Substitutions in a minibinder against an archaeal N-carbamoylsarcosine amidase related protein

The target is an N-carbamoylsarcosine amidase related protein from Archaea.

Target sequence: MKPALVVVDMVNEFIHGRLATPEAMKTVGPARKVIETFRRSGLPVVYVNDSHYPDDPEIRIWGRHSMKGDDGSEVIDEIRPSAGDYVLEKHAYSGFYGTNLDMILRANGIDTVVLIGLDADICVRHTAADALYRNYRIIVVEDAVAARIDPNWKDYFTRVYGATVKRSDEIEGMLQEDQIET

Starting binder sequence: MREEFDIDLDNDEDELYEIYRRLMQIARKRGLREDIDDLADTYLAYQDGLSKEEFVEKLRYIAER

A model of the two together, with the target as the first chain:
């Protein structure tokens, strides 16, 4: 497999700001482990972040949050992007919708999307749906995502998207085994 | 940071995470790059197995220095 890491909405609004939850806070350590593993393996890391205009549809649902140009739309310092990482702005739930994500993945020969970030049952889920439509294999890192509404998000991912569920501490072994066998 | 937060072992995990969040907000607003990095490293170490006692001690040190 040729995987890329997609980091969804790990921004100040959802970790440190008005929309923060205790569950989201707990994803930060696991997320950092996965990000560092992908970097060490020379595999792409792509951040996709809410960066809203005032007239984006989500604003009437959630209120002002993660606005373009504001601190709330910036990646949290705990996992700040490095040189060589891609950082994309999005205006809707899916990281694919209206972004260059698919173009970046195709240019890098990617066939598998590894998902971390927020929320497992909203933006991550919509990103997974779009990945499925584009014939990507889907891996979700269960301790590096957090749901806001649906306690059954994991079952939905496996049954509806055919996603593989991994823990953050399994990712390095997964990547090393794949490289050894190829 | 020269902040006096009530940080001790009586705080439960959720309270400590809230204290961390507030310290990080202060450090970021003030542009205290070293404190931002030290806070983040401390938090990540706690999530990776650092004891609660060490986490409390490090948070208090960074907040008060």

All structures and all changes in binding described here are computational predictions, and none has been confirmed by measurement.

Step 1, p.Ala40Tyr in helix 2 of the binder, gives a large predicted loss against the starting design, which remains the incumbent. Ala40 rests against target Glu78, whereas the variant cannot be placed reliably on the target. An aromatic ring probably needs more room than this site offers.

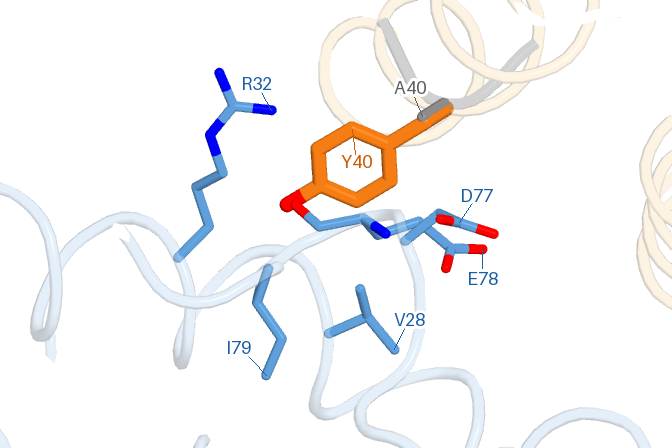
Substitution p.Ala40Tyr overlaid on the earlier pose, with the old side chain gray, the new one orange and target residues, including Arg32 and Glu78, blue. These views use one predicted model apiece and draw its polar contacts as dashes; the description keeps to bonds found in a majority of the models.

Step 2, p.Arg28His in helix 1, is predicted to impair binding. Arg28 forms salt bridges with target Asp71 and Asp77. Histidine, shorter and mostly uncharged, presumably cannot replace them, although the variant's pose is too uncertain to show its contacts.

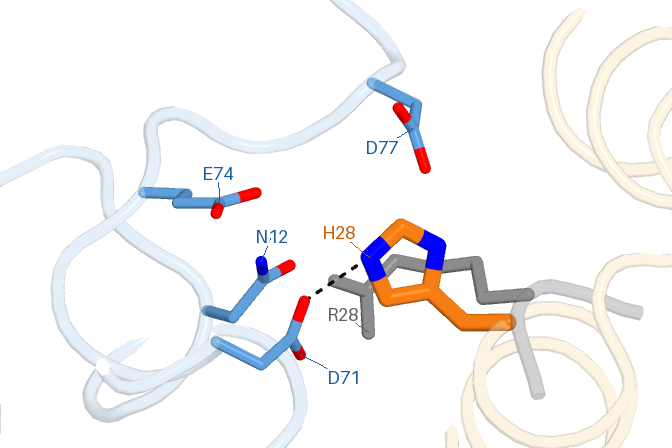
Substitution p.Arg28His with target Asn12, Asp71, Glu74 and Asp77.

Step 3, p.Gln25Asn in helix 1, yields a large predicted gain and becomes the incumbent. Both amides hydrogen-bond to the backbone of target His16. Elsewhere, binder Asp14 pairs with target Lys26, binder Arg21 replaces Tyr17 against target Met25, and binder Asp41 loses its salt bridge to target Arg32. The shorter side chain may let the helix settle differently while keeping the same bond.

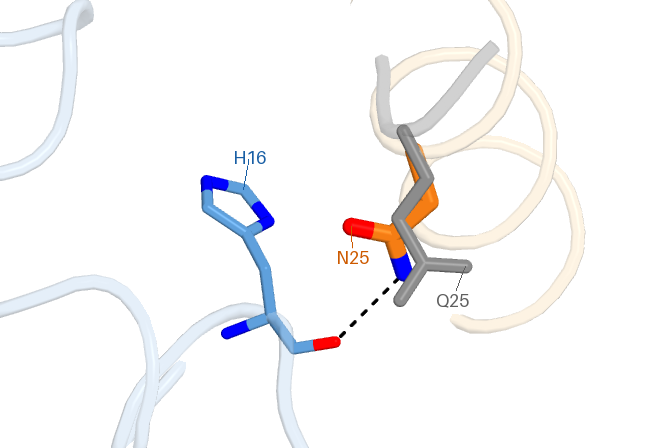
Substitution p.Gln25Asn beside target His16.

In step 4, p.Arg28Met makes the design much less likely to bind, by the model. In the incumbent, Arg28 touches and hydrogen-bonds to target Asn12 as well as pairing with Asp71 and Asp77. The variant has no dependable pose, which suggests that a long side chain without charge or hydrogen-bond donors is insufficient here.

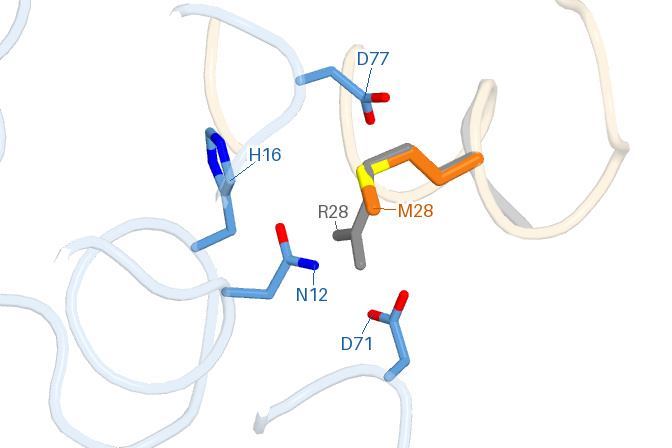
Substitution p.Arg28Met overlaid on the earlier pose, with target Asn12, Asp71 and Asp77.

Step 5, p.Asp37Tyr in helix 2, is predicted to be deleterious. Asp37 forms a salt bridge with target Arg80, while tyrosine only lies against that residue. Contact with the ring apparently does not repay the lost charge pairing.

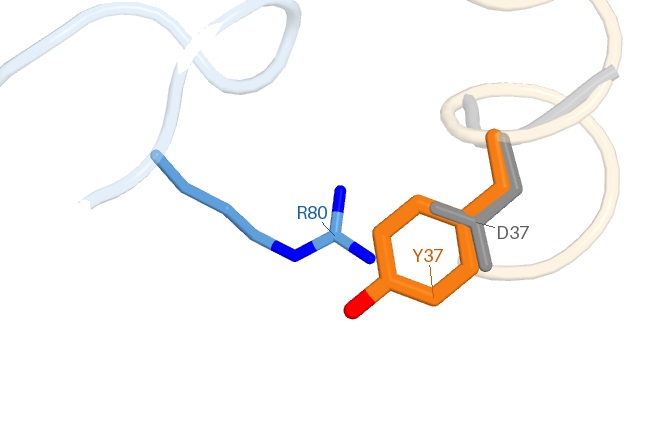
Substitution p.Asp37Tyr beside target Arg80.

Step 6, p.Arg21Ser in helix 1, is predicted to improve binding and is carried forward with Asn25. Arg21 touches target His16 and Met25 and bonds to the His16 backbone; serine stays against His16 and bonds to its side chain instead. Binder Tyr17 regains target Met25 and binder Arg28 settles against target Asp71, although binder Asp14 loses its bridge to target Lys26. A small hydroxyl-bearing residue may allow a closer fit around the histidine.

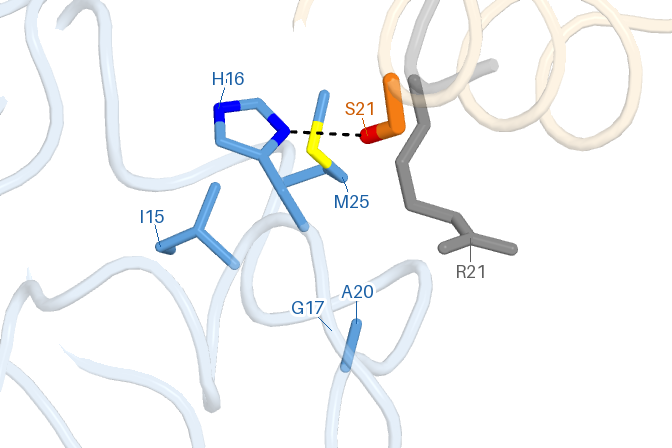
Substitution p.Arg21Ser with target Ile15, His16 and Met25.

A large predicted loss follows p.Ser21Leu in step 7. Leucine still touches target His16 but cannot supply serine's hydrogen bond. Binder Tyr17, Tyr20 and Met24 lose contact with target Lys26, Met25 and His16, respectively, suggesting that the added bulk displaces helix 1. Salt bridges gained from binder Arg28 and Asp41 to target Asp77 and Arg32 do not compensate.

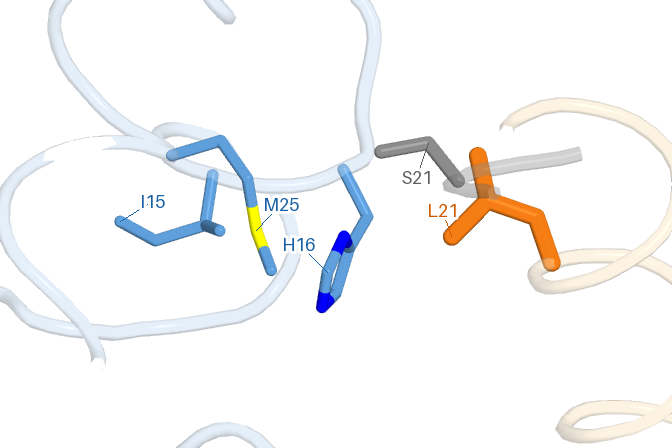
Substitution p.Ser21Leu with target Ile15, His16 and Met25.

Step 8, p.Asn25Lys, is predicted to impair binding. Lysine keeps the bond to the backbone of target His16 and adds contact with that residue. However, binder Arg28 no longer lies against target Asn12, and binder Arg33 loses its bridge to target Asp77, so the cost may arise at neighbouring sites.

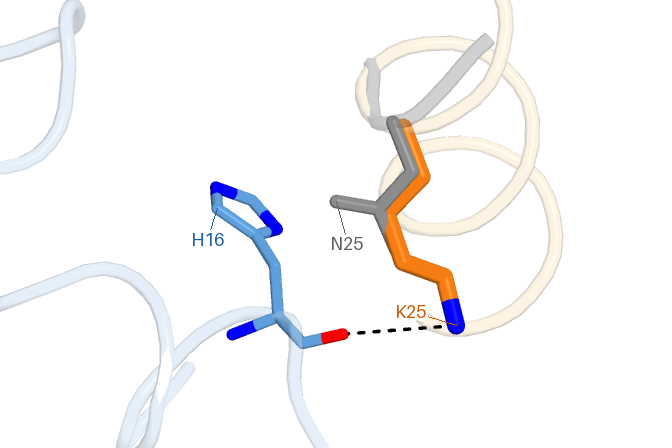
Substitution p.Asn25Lys beside target His16.

Step 9, p.Asn25Asp, is predicted to be strongly deleterious. The bond to the target His16 backbone disappears, the new carboxylate sits near target Asp71, and binder Gln47 no longer rests on target Gly29. Aspartate matches asparagine in size, so the missing hydrogen-bond donor and charge repulsion are the likely causes.

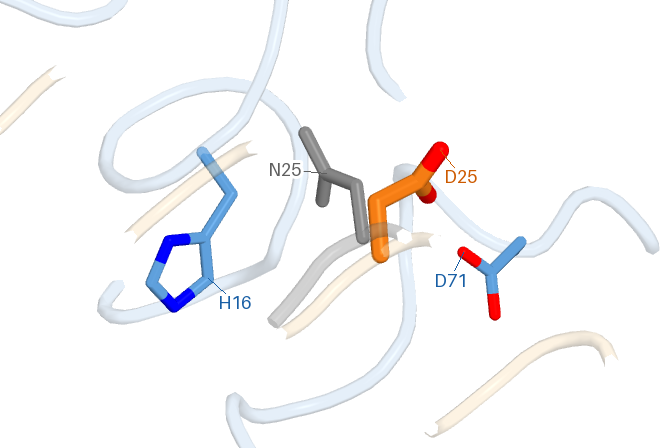
Substitution p.Asn25Asp with target His16 and Asp71.

With p.Ser21Glu in step 10, the design is far less likely to bind, by the model. Like serine, glutamate touches and hydrogen-bonds to target His16, but binder Met24 and Asn25 lose their interactions with that residue, and binder Tyr17 leaves target Lys26. The same salt bridges appear as with leucine. A hydrogen bond at position 21 seems insufficient when the surrounding fit is disturbed.

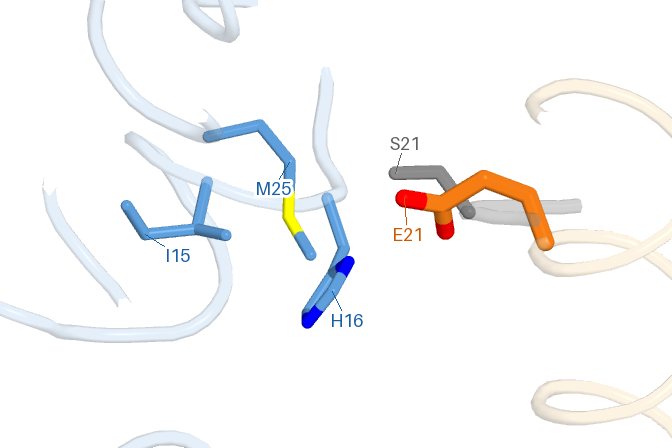
Substitution p.Ser21Glu with target Ile15, His16 and Met25.

Step 11, p.Gln47Leu in helix 2, produces a predicted loss. Gln47 hydrogen-bonds to the backbone of target Met25, Lys26 and Gly29, whereas leucine merely rests on Gly29. Several salt bridges rearrange, and binder Tyr17 again leaves target Lys26. A bulky nonpolar group may be poorly suited to this stretch of polar backbone.

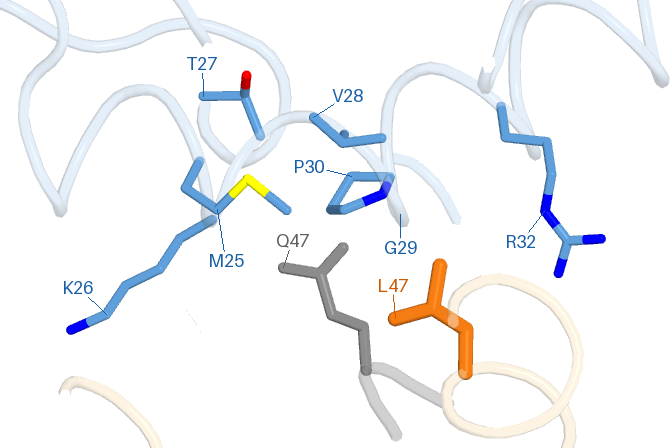
Substitution p.Gln47Leu with target Met25 through Pro30 and Arg32.

Step 12 repeats p.Ala40Tyr, now alongside Ser21 and Asn25, and again gives a large predicted loss. Alanine's contact with target Glu78 gives way to an unreliable pose, consistent with a lack of space that the helix 1 substitutions have not relieved.

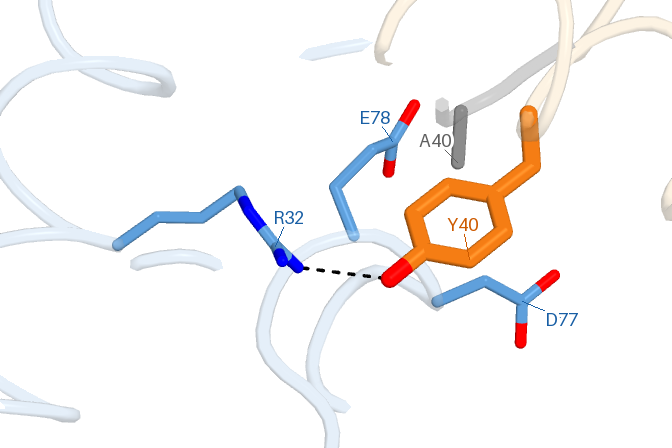
Substitution p.Ala40Tyr with target Arg32, Asp77 and Glu78.

Step 13, p.Leu9Gly in a binder loop, is predicted to be neutral, and the incumbent stands. Neither residue makes a persistent contact with the target. Binder Arg33 loses its bridge to target Asp77, which suggests that this pair contributes little.

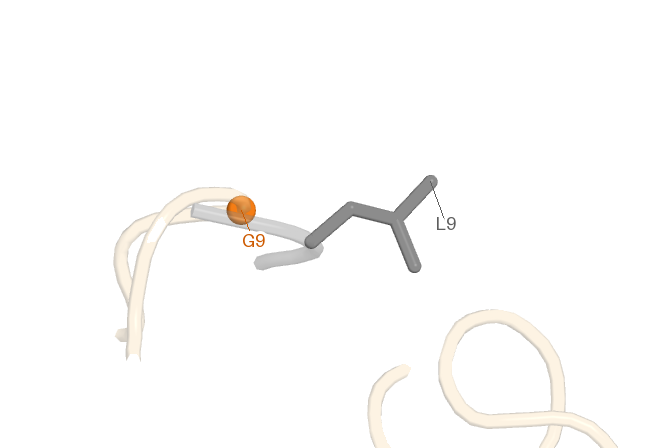
Substitution p.Leu9Gly, with no target residue near enough to be drawn.

Step 14, p.Gln47Ser, is predicted to be beneficial and joins the incumbent. Serine gives up glutamine's backbone hydrogen bonds and only grazes target Gly29 and Pro30, while binder Arg28 lies less closely against target Asp71. Binder Arg33 loses both its bridge to target Asp77 and its proximity to the like-charged target Arg80. Relief of that repulsion may help, but the contacts do not readily explain the gain.

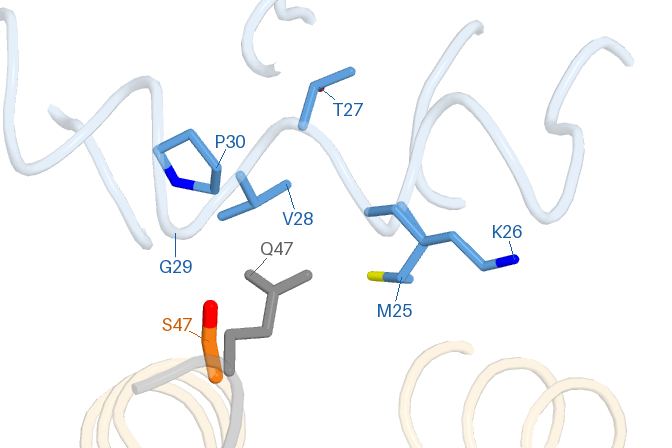
Substitution p.Gln47Ser with target Met25 through Pro30.

Step 15 applies p.Asn25Asp to the new incumbent and is predicted to impair binding severely. Aspartate only brushes target His16 and loses the backbone bond, although binder Ser21 gains one to the backbone of target Ile15. No close approach to target Asp71 appears this time, so the lost donor is the explanation that fits both results.

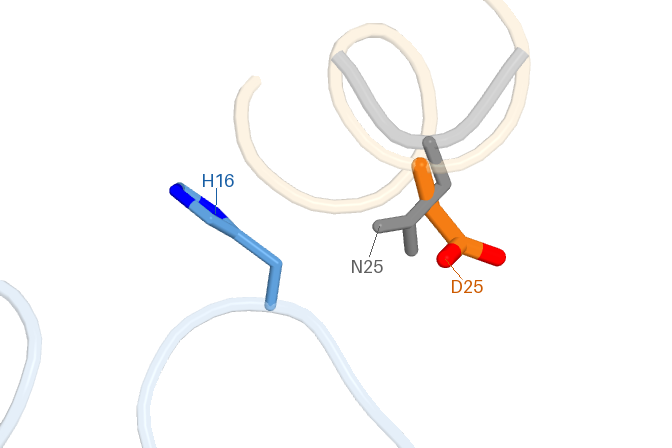
Substitution p.Asn25Asp beside target His16.

In step 16, p.Ser21His brings a large predicted loss. Histidine retains serine's interactions with target His16 and adds a backbone bond. Yet binder Asp14, Tyr17 and Tyr20 part from target Pro22, Met25 and His16, respectively, and binder Arg33 returns to target Asp77 and Arg80. The extra bond appears to come at the expense of the fit along helix 1.

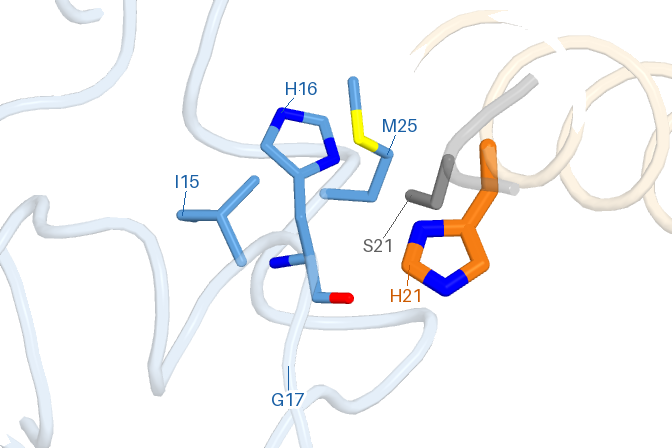
Substitution p.Ser21His with target Ile15, His16, Gly17 and Met25.

Step 17, p.Ile36Tyr in helix 2, is predicted to be highly deleterious. Both residues lie against target Asp77, but with tyrosine, binder Asp37 approaches that like charge. Despite some new contacts, binder Asp14, Tyr20 and Asp48 lose interactions with target Pro22, Glu78 and Lys33, respectively. Such scattered changes suggest that the ring shifts the whole binder.

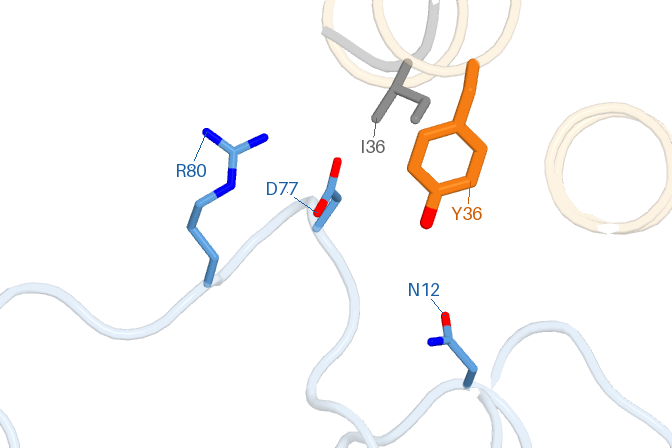
Substitution p.Ile36Tyr with target Asn12, Asp77 and Arg80.

Step 18, the reversion p.Ser21Arg, leaves the design less likely to bind, by the model. Arginine still touches target His16 but bonds to its backbone in place of its side chain. Binder Asp14 leaves target Pro22, and binder Tyr20 no longer lies against target His16 and Glu78, again suggesting that serine seats the helix better.

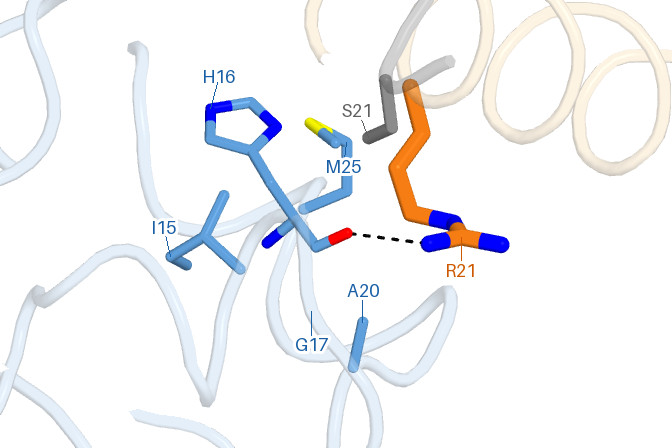
Substitution p.Ser21Arg with target Ile15, His16 and Met25.

The best design overall carries p.Arg21Ser/p.Gln25Asn/p.Gln47Ser. It shows a large predicted gain over the start and has a confidently modelled interface.

Final binder sequence: MREEFDIDLDNDEDELYEIYSRLMNIARKRGLREDIDDLADTYLAYSDGLSKEEFVEKLRYIAER

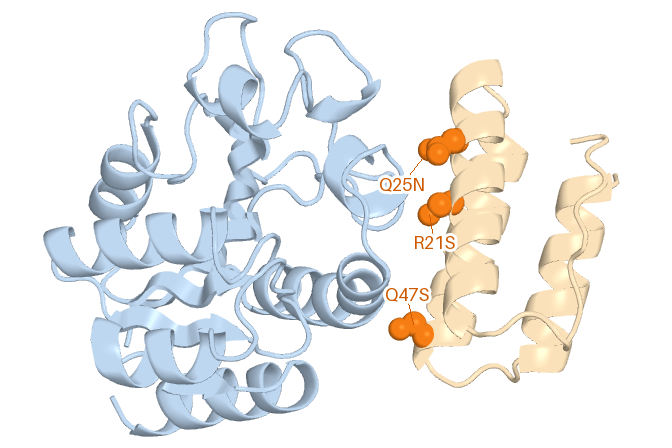
The final complex, with the target pale blue, the binder pale orange and side chains that differ from the start as orange spheres.

The predictions favor a binder whose first helix fits closely around target His16, with a small hydrogen-bonding serine at position 21 and a short neutral amide at 25. Leucine, glutamate, histidine and arginine at 21 all fare worse, though size alone does not set the penalty, since arginine costs least. At 25, glutamine, lysine and aspartate are all disfavored. Binder Tyr17, Tyr20 and Tyr43 surround target Met25, and binder Met24 and Leu44 meet target His16 and Arg32, but none of these positions is tested by substitution.

The modelled interface also favors complementary charges: binder Arg28 at target Asn12 and Asp71, and binder Asp37 at target Arg80, with an untested pair between binder Asp48 and target Lys33. Opposite target Asp77 and Glu78, the aliphatic Ile36 and small Ala40 of the binder are strongly preferred to tyrosine. At binder position 47, serine is preferred to glutamine and leucine, for reasons that remain unclear. The changes to avoid, by the model, are removing the charge at 28 or 37, losing the donor at 25, and adding bulk at 21, 36 or 40, even when the larger residue makes a new contact of its own.